# Side-chain recognition between a nanobody and a Cytophagales plasmid stabilization protein

The target was a plasmid stabilization system protein from Cytophagales, or possibly one domain of it.

Target sequence: MNLIWEPDAKEDVRLIYAQLYDHSPALADDWSDELEKKVTTLLNFPEMGRLVPELQIRFIREVFVRRFRLVYQYQDNVVRVLAIRPMGRPLGKI

Starting nanobody, numbered sequentially along the chain: EVQLVESGGGVVQPGRSLRLSCAASGFFLFSGDMSWVRQAPGKGLEWIGDIRSDGSTEYNPSLKSLVTISRDDSTNTLYLQMNSLRAEDTAIYYCAKRDSVNPSLFDLWGKGTLVTVSS

The two are predicted to dock like this:
């Protein structure tokens, strides 16, 4: 199983962590730990995420980390993280 | 379960090269700044270099021609390549995470890996 982080997804992590850190360092660290654990689980169970309803694209899935959506693609033994977006808003451009 | 685990140390002959690894768990290396630091017997800590979240590097000027720091984000692993090893490079080598608020502080350290350069 191979993991690929799209550059935009890495930037999403950096920005979300910084925003959470401005409110509470403990909150940011807890979120980061939960995100890493979720990605580790995802590599073992890549089809656990539900299909993203907005895109109607067969291989794009999501899982949740607190109030954020981890948007990924699973194909050909590769998990590709595409974006991390807030819940409760339209996904936007992926 | 946040941790850093160094590996790859051992006994090497002078003039040889060695690559050390640092595996991270509980956070992503690309989310912050990471350092390699070493401590020779009976000496204080010596900063080797940094890799920033964007992948840019900065090195101790006295070691710059001898070391390279790199990072693999798919395996969440940090590397230190050391070339032309000398007896004075004998030390315990640590990877460390810089604090996000005060980057002059380190908020997480590995256990270290011993490198002995012996003729």
């Amino acid at each position: 199983m191979n993991l690929i982080w799209e550059p935009d997804a890495k930037e999403d992590v950096r920005l979300i962590y910084a925003q959470l850190y401005d409110h509470s360092p403990a909150l940011a660290d807890d979120w980061s730990d939960e995100l890493e654990k979720k990605v580790t689980t995802l590599l073992n169970f890549p089809e656990m995420g539900r299909l993203v309803p907005e895109l109607q694209i067969r291989f794009i899935r999501e899982v949740f980390v607190r109030r954020f959506r981890l948007v990924y693609q699973y194909q050909d033994n590769v998990v590709r993280v595409l974006a991390i977006r807030p819940m409760g808003r339209p996904l936007g451009k992926i | 379960e946040v941790q850093l685990v160094e590996s790859g140390g051992g006994v090497v002959q002078p003039g040889r090269s060695l690559r050390l690894s640092c595996a991270a768990s509980g956070f992503f290396l690309f989310s912050g700044d990471m350092s390699w630091v070493r401590q020779a017997p009976g000496k204080g800590l010596e900063w080797i270099g940094d890799i920033r979240s964007d992948g840019s590097t900065e090195y101790n000027p006295s070691l710059k021609s001898l070391v390279t720091i790199s990072r693999d984000d798919s395996t969440n692993t940090l590397y230190l390549q050391m070339n032309s090893l000398r007896a004075e490079d004998t030390a315990i080598y640590y990877c460390a995470k810089r604090d996000s608020v005060n980057p002059s502080l380190f908020d997480l350290w590995g256990k270290g890996t011993l490198v002995t350069v012996s003729s």

All structures described here were predicted by computer, and the outcomes were calculated from their interfaces rather than measured.

## CDR1 and the target's helices

The first mutant, G32F, was a far better predicted binder than the starting design. Gly32, in the nanobody's CDR1 loop, had made no consistent contact with the target, whereas the new phenylalanine lay against target Tyr17. Nanobody Asp73 also began to pack against its salt-bridge partner, target Lys10. The gain probably came from covering tyrosine surface that glycine could not reach, and this mutant became the baseline.

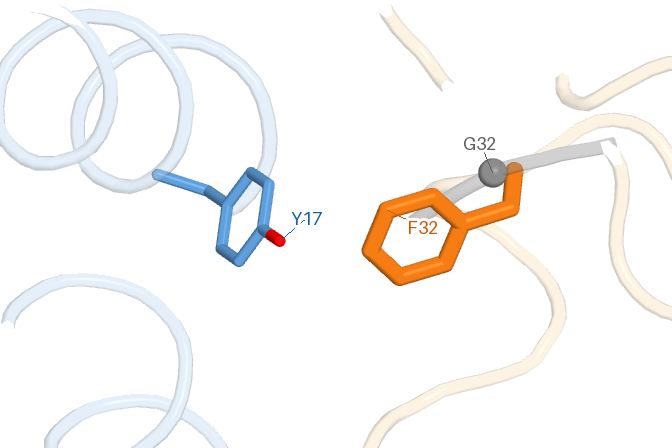
G32F is shown beside target Tyr17, with the old residue in gray, the new side chain in orange and the target in blue. These views use one predicted model apiece and draw its polar contacts as dashes; the description keeps to bonds found in a majority of the models.

With F30V, computed binding went down sharply. In the baseline, Phe30 of CDR1 rested on target Trp5, Lys10 and Val13, while its backbone hydrogen-bonded to target Arg14. The valine mutant could not be placed reliably on the target, which suggested that a short, branched side chain could not span the same surface.

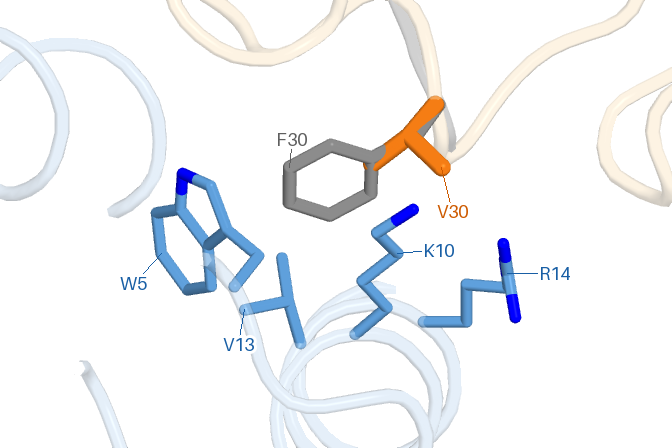
F30V is overlaid on the baseline pose, with target Trp5, Lys10, Val13 and Arg14.

F28V was predicted to be severely damaging. Phe28, also in CDR1, had bridged target Trp5, on a strand, and target Leu35, Glu36 and Val39, on a helix. With valine, no dependable binding arrangement emerged. This largely nonpolar patch seemed to need reach as well as hydrophobicity.

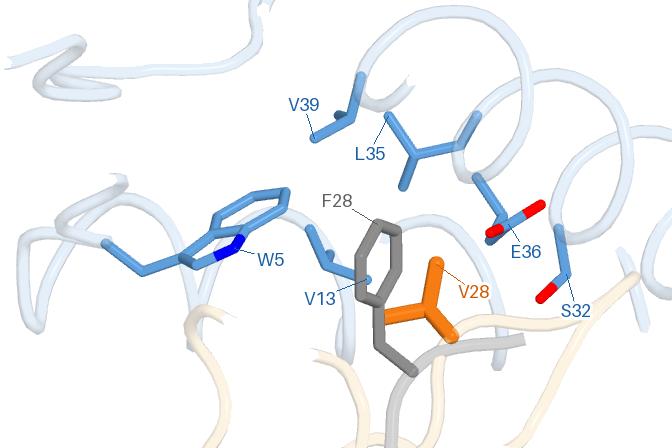
F28V appears among target Trp5, Val13, Ser32, Leu35, Glu36 and Val39.

The G26N mutant was far inferior by the score. The backbone of Gly26 in CDR1 had formed hydrogen bonds with target Ser32 and Glu36 and with the backbone of target Asp33, but the mutant's position on the target was uncertain. Glycine permits close approaches and unusual backbone angles, and asparagine may have interfered with either.

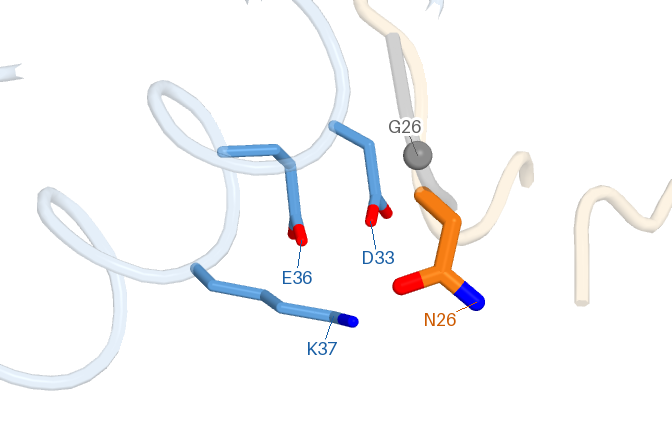
G26N is drawn with target Asp33, Glu36 and Lys37.

## The CDR3 edge and the CDR1 contacts

In CDR3, S100D was predicted to be deleterious. Nanobody Ser100 had only grazed target Tyr17, and aspartate made similarly faint contact with target Tyr17 and Tyr21. A carboxylate beside aromatic rings may have lost some hydration without gaining useful packing in return.

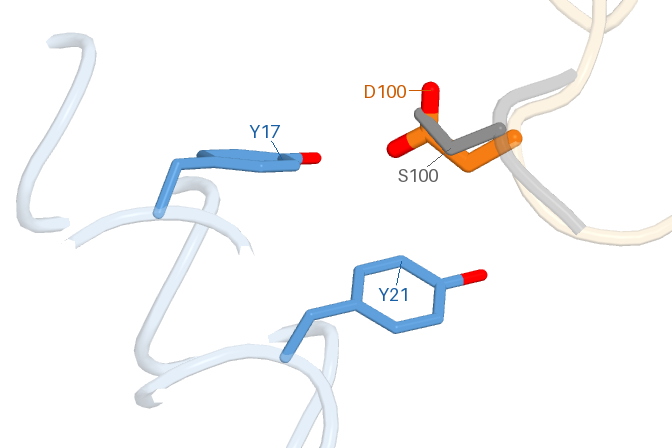
S100D is shown near target Tyr17 and Tyr21.

Back in CDR1, F28L gave a poorer predicted binder, though the loss was smaller than with valine. Leucine kept the contacts with target Trp5, Leu35 and Glu36 but lost the one with target Val39. It appeared to supply suitable chemistry while filling only part of the space that the ring had occupied.

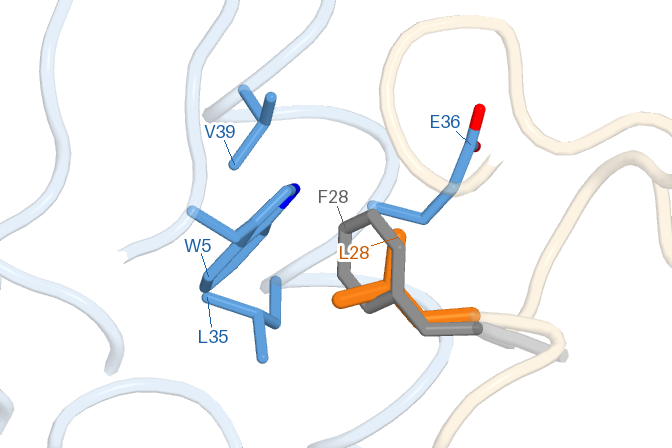
F28L is seen against target Trp5, Leu35, Glu36 and Val39.

Computed binding fell steeply with G26D. Where glycine had hydrogen-bonded to the target helix through its backbone, the aspartate mutant yielded no trustworthy complex. Repulsion from target Asp33 and Glu36 may have contributed, but neutral asparagine had also fared badly, so the loss of glycine itself was the simpler explanation.

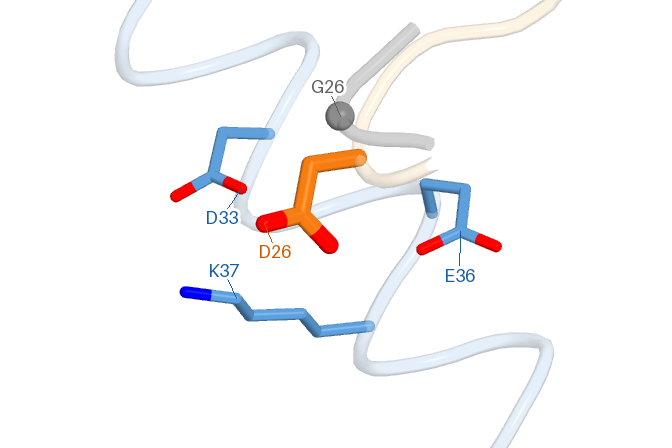
G26D appears alongside target Asp33, Glu36 and Lys37.

F30D was predicted to be strongly deleterious. The swap removed the ring that had covered target Trp5, Lys10 and Val13, and left the binding mode unresolved. Although target Lys10 and Arg14 offered positive charge nearby, a carboxylate apparently could not make up for the lost nonpolar surface.

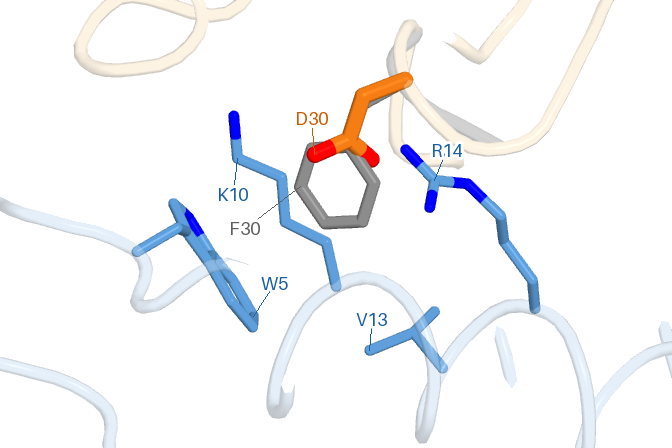
F30D is superimposed on the baseline pose, beside target Trp5, Lys10, Val13 and Arg14.

By the score, G26R was inferior to the baseline, although less so than G26N or G26D. Arginine lay against target Asp33 and Lys37, forming a salt bridge with the former while bringing like charge close to the latter. Glycine's backbone hydrogen bonds were gone, and the salt bridge probably repaid only part of that cost.

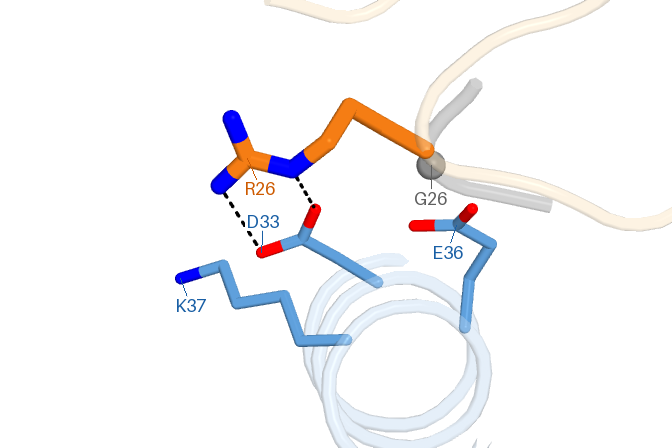
G26R is shown with target Asp33, Glu36 and Lys37.

## Around target Trp5 and Tyr17

The F30W mutant was a much poorer predicted binder. Tryptophan still contacted target Trp5, Lys10 and Val13, but target Arg14 lost its hydrogen bonds to the nanobody backbone, both at position 30 and at Ser53 in CDR2. The larger ring may have shifted the loops enough to break polar contacts even as the packing survived.

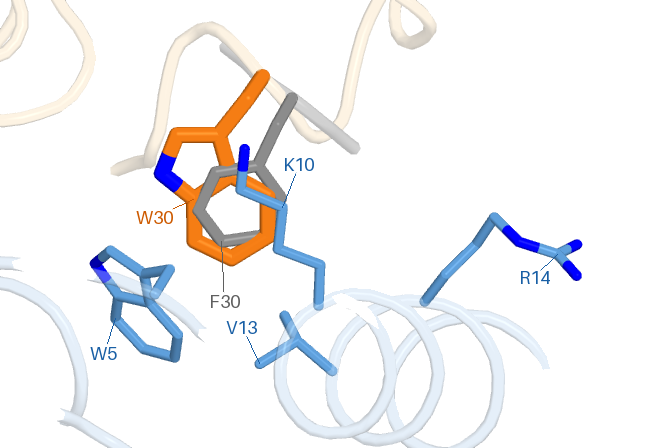
F30W is drawn among target Trp5, Lys10, Val13 and Arg14.

Computed binding went down with F32L. Leucine met target Tyr17 as phenylalanine had, and nanobody Ser100 even gained packing against target Tyr21, so the contacts alone did not explain the decline. A flat ring may simply have matched the tyrosine better than a branched aliphatic group.

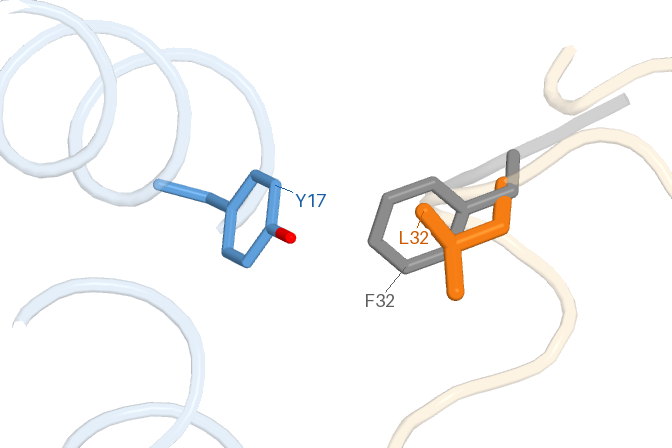
F32L is shown next to target Tyr17.

F28K was predicted to be highly damaging. Phenylalanine had fitted against target Trp5, Leu35, Glu36 and Val39, whereas the lysine mutant found no well-defined placement. Burying a charge in that mostly hydrophobic patch presumably cost more than any pairing with the glutamate could return.

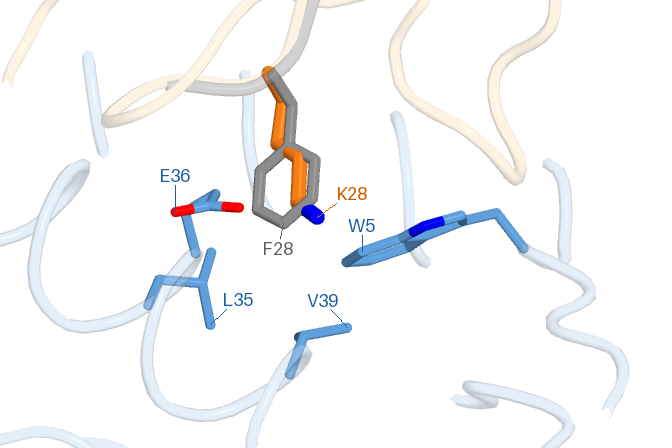
F28K is overlaid on the baseline pose, with target Trp5, Leu35, Glu36 and Val39.

The F30Y swap left the nanobody far inferior by the score. Tyrosine added only a hydroxyl to the ring that had sat on target Trp5, Lys10 and Val13, yet the complex could no longer be modelled with confidence. The tip of the ring may have had neither room nor a hydrogen-bond partner for that group.

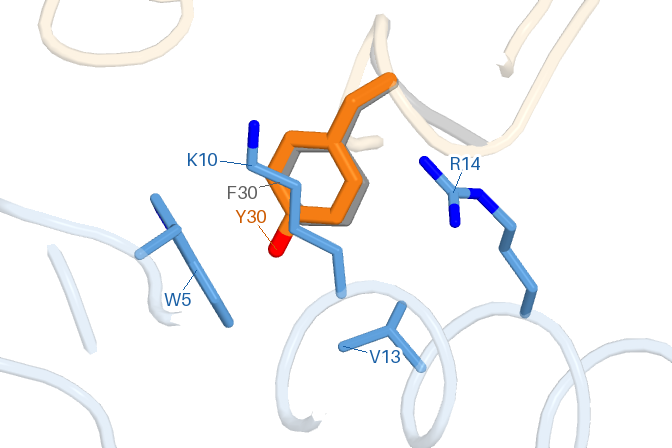
F30Y is placed on the baseline pose, among target Trp5, Lys10, Val13 and Arg14.

A large drop in computed binding followed F30E. In place of phenylalanine's packing and its backbone bond to target Arg14, there was no reliable interface to inspect. Glutamate's extra length over aspartate brought no rescue, consistent with a site that valued a nonpolar ring above complementary charge.

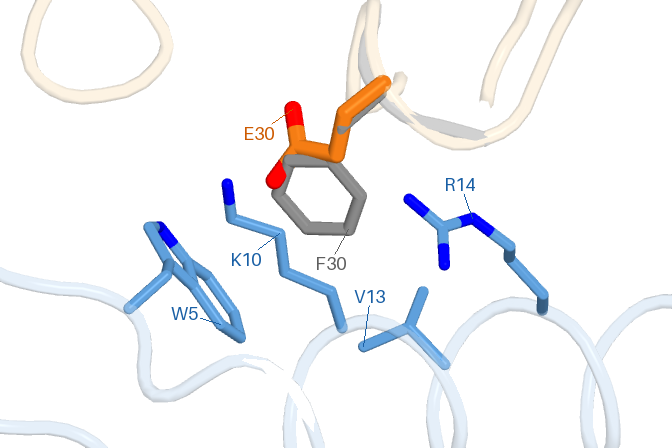
F30E is superimposed on the baseline pose, near target Trp5, Lys10, Val13 and Arg14.

F28S produced a far poorer predicted binder. Without the ring between target Trp5 and the helix bearing target Leu35 and Val39, the nanobody's orientation was uncertain. Serine was probably both too small and too polar for this patch. The baseline still carried G32F alone.

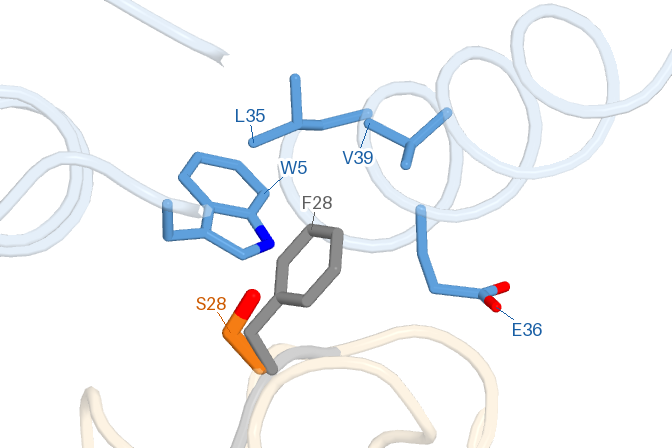
F28S is laid over the baseline pose, with target Trp5, Leu35, Glu36 and Val39.

## The target's Tyr17 helix and Glu36 patch

S100Y was predicted to be highly advantageous. Where serine had merely brushed target Tyr17, the new CDR3 tyrosine packed along target Tyr17, Ala18 and Tyr21, on one face of a helix. Nanobody Asp73 lost its packing against target Lys10, but the broader aromatic contact apparently outweighed this. The contrast with S100D suggested that this face rewarded ring surface over negative charge. S100Y joined G32F in the baseline.

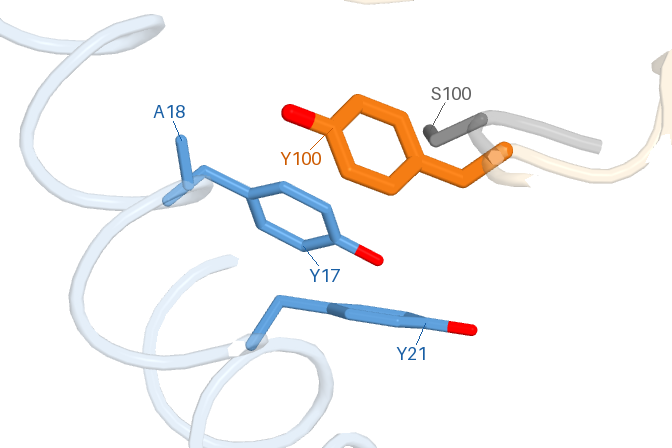
S100Y is shown with target Tyr17, Ala18 and Tyr21.

Computed binding went up with S31V. Ser31 of CDR1 had made only glancing contact with target Val13 and Arg14, whereas valine settled against target Tyr17. Nanobody Asp73 also regained its packing against target Lys10. Valine plausibly extended the nonpolar cover that nanobody Phe32 and Tyr100 already gave the target tyrosine, and the swap was carried forward.

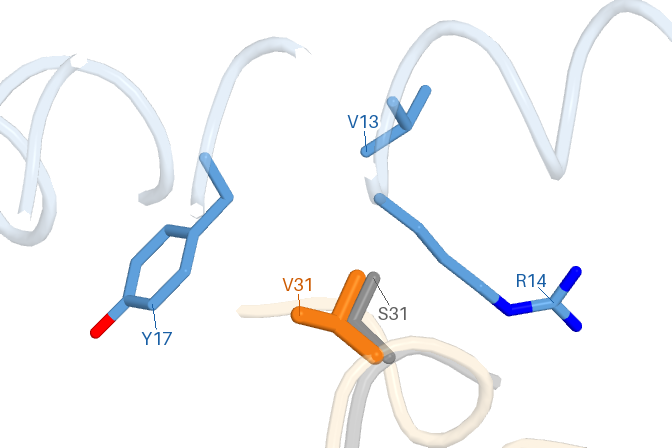
S31V appears beside target Val13, Arg14 and Tyr17.

Against this baseline, F28P was predicted to be severely deleterious. Proline touched target Ser32 and Glu36 but gave up phenylalanine's contacts with target Trp5, Leu35 and Val39. The backbone hydrogen bond from nanobody Gly26 to target Glu36 also disappeared. Proline probably both vacated the hydrophobic patch and distorted the neighboring loop, and the swap was not kept.

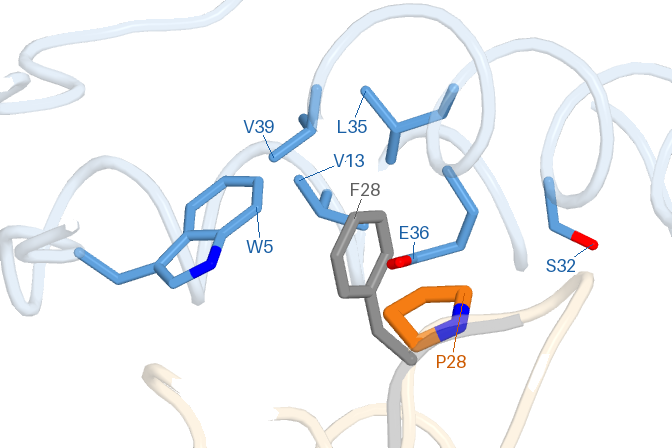
F28P is drawn among target Trp5, Val13, Ser32, Leu35, Glu36 and Val39.

## The interface as a whole

The best design of the series was S31V/G32F/S100Y, a far better predicted binder than the starting nanobody, with a confidently modelled interface.

Final sequence: EVQLVESGGGVVQPGRSLRLSCAASGFFLFVFDMSWVRQAPGKGLEWIGDIRSDGSTEYNPSLKSLVTISRDDSTNTLYLQMNSLRAEDTAIYYCAKRDYVNPSLFDLWGKGTLVTVSS

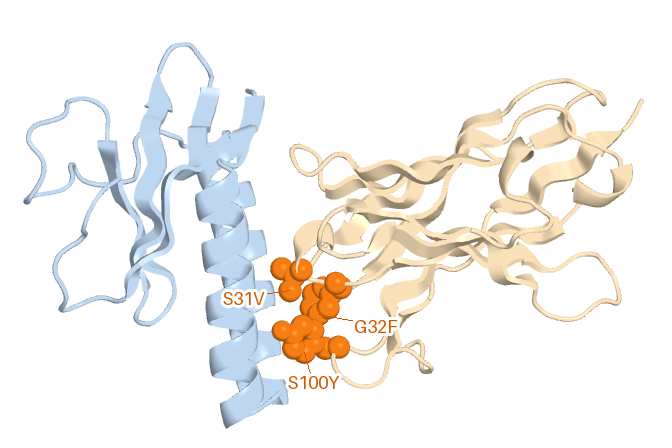
The whole final complex is shown with the target in pale blue, the nanobody in pale orange and the side chains of S31V/G32F/S100Y as orange spheres.

The predictions favored a binder anchored through CDR1, with phenylalanine at both positions 28 and 30 against target Trp5. Position 28 appeared to need a large hydrophobic side chain that also reached target Val39. Position 30 seemed more exacting, since even tyrosine and tryptophan were heavily penalized. Glycine was preferred at position 26, where the backbone itself bonded to target Asp33 and Glu36. Further contacts, untested by swaps, linked nanobody Ser53 to target Arg14, nanobody Asp73 to target Lys10, and nanobody Ser74 to the backbone of target Leu3.

Around target Tyr17 and Tyr21, the predictions favored aromatic and nonpolar cover: rings at nanobody positions 32 and 100 and valine at 31, alongside the unchanged Val101. They argued against smaller or polar side chains at 28 and 30, proline at 28, aspartate at 100, and trading a fitted ring or a closely apposed glycine for a charge, even where the target offered an opposite charge nearby.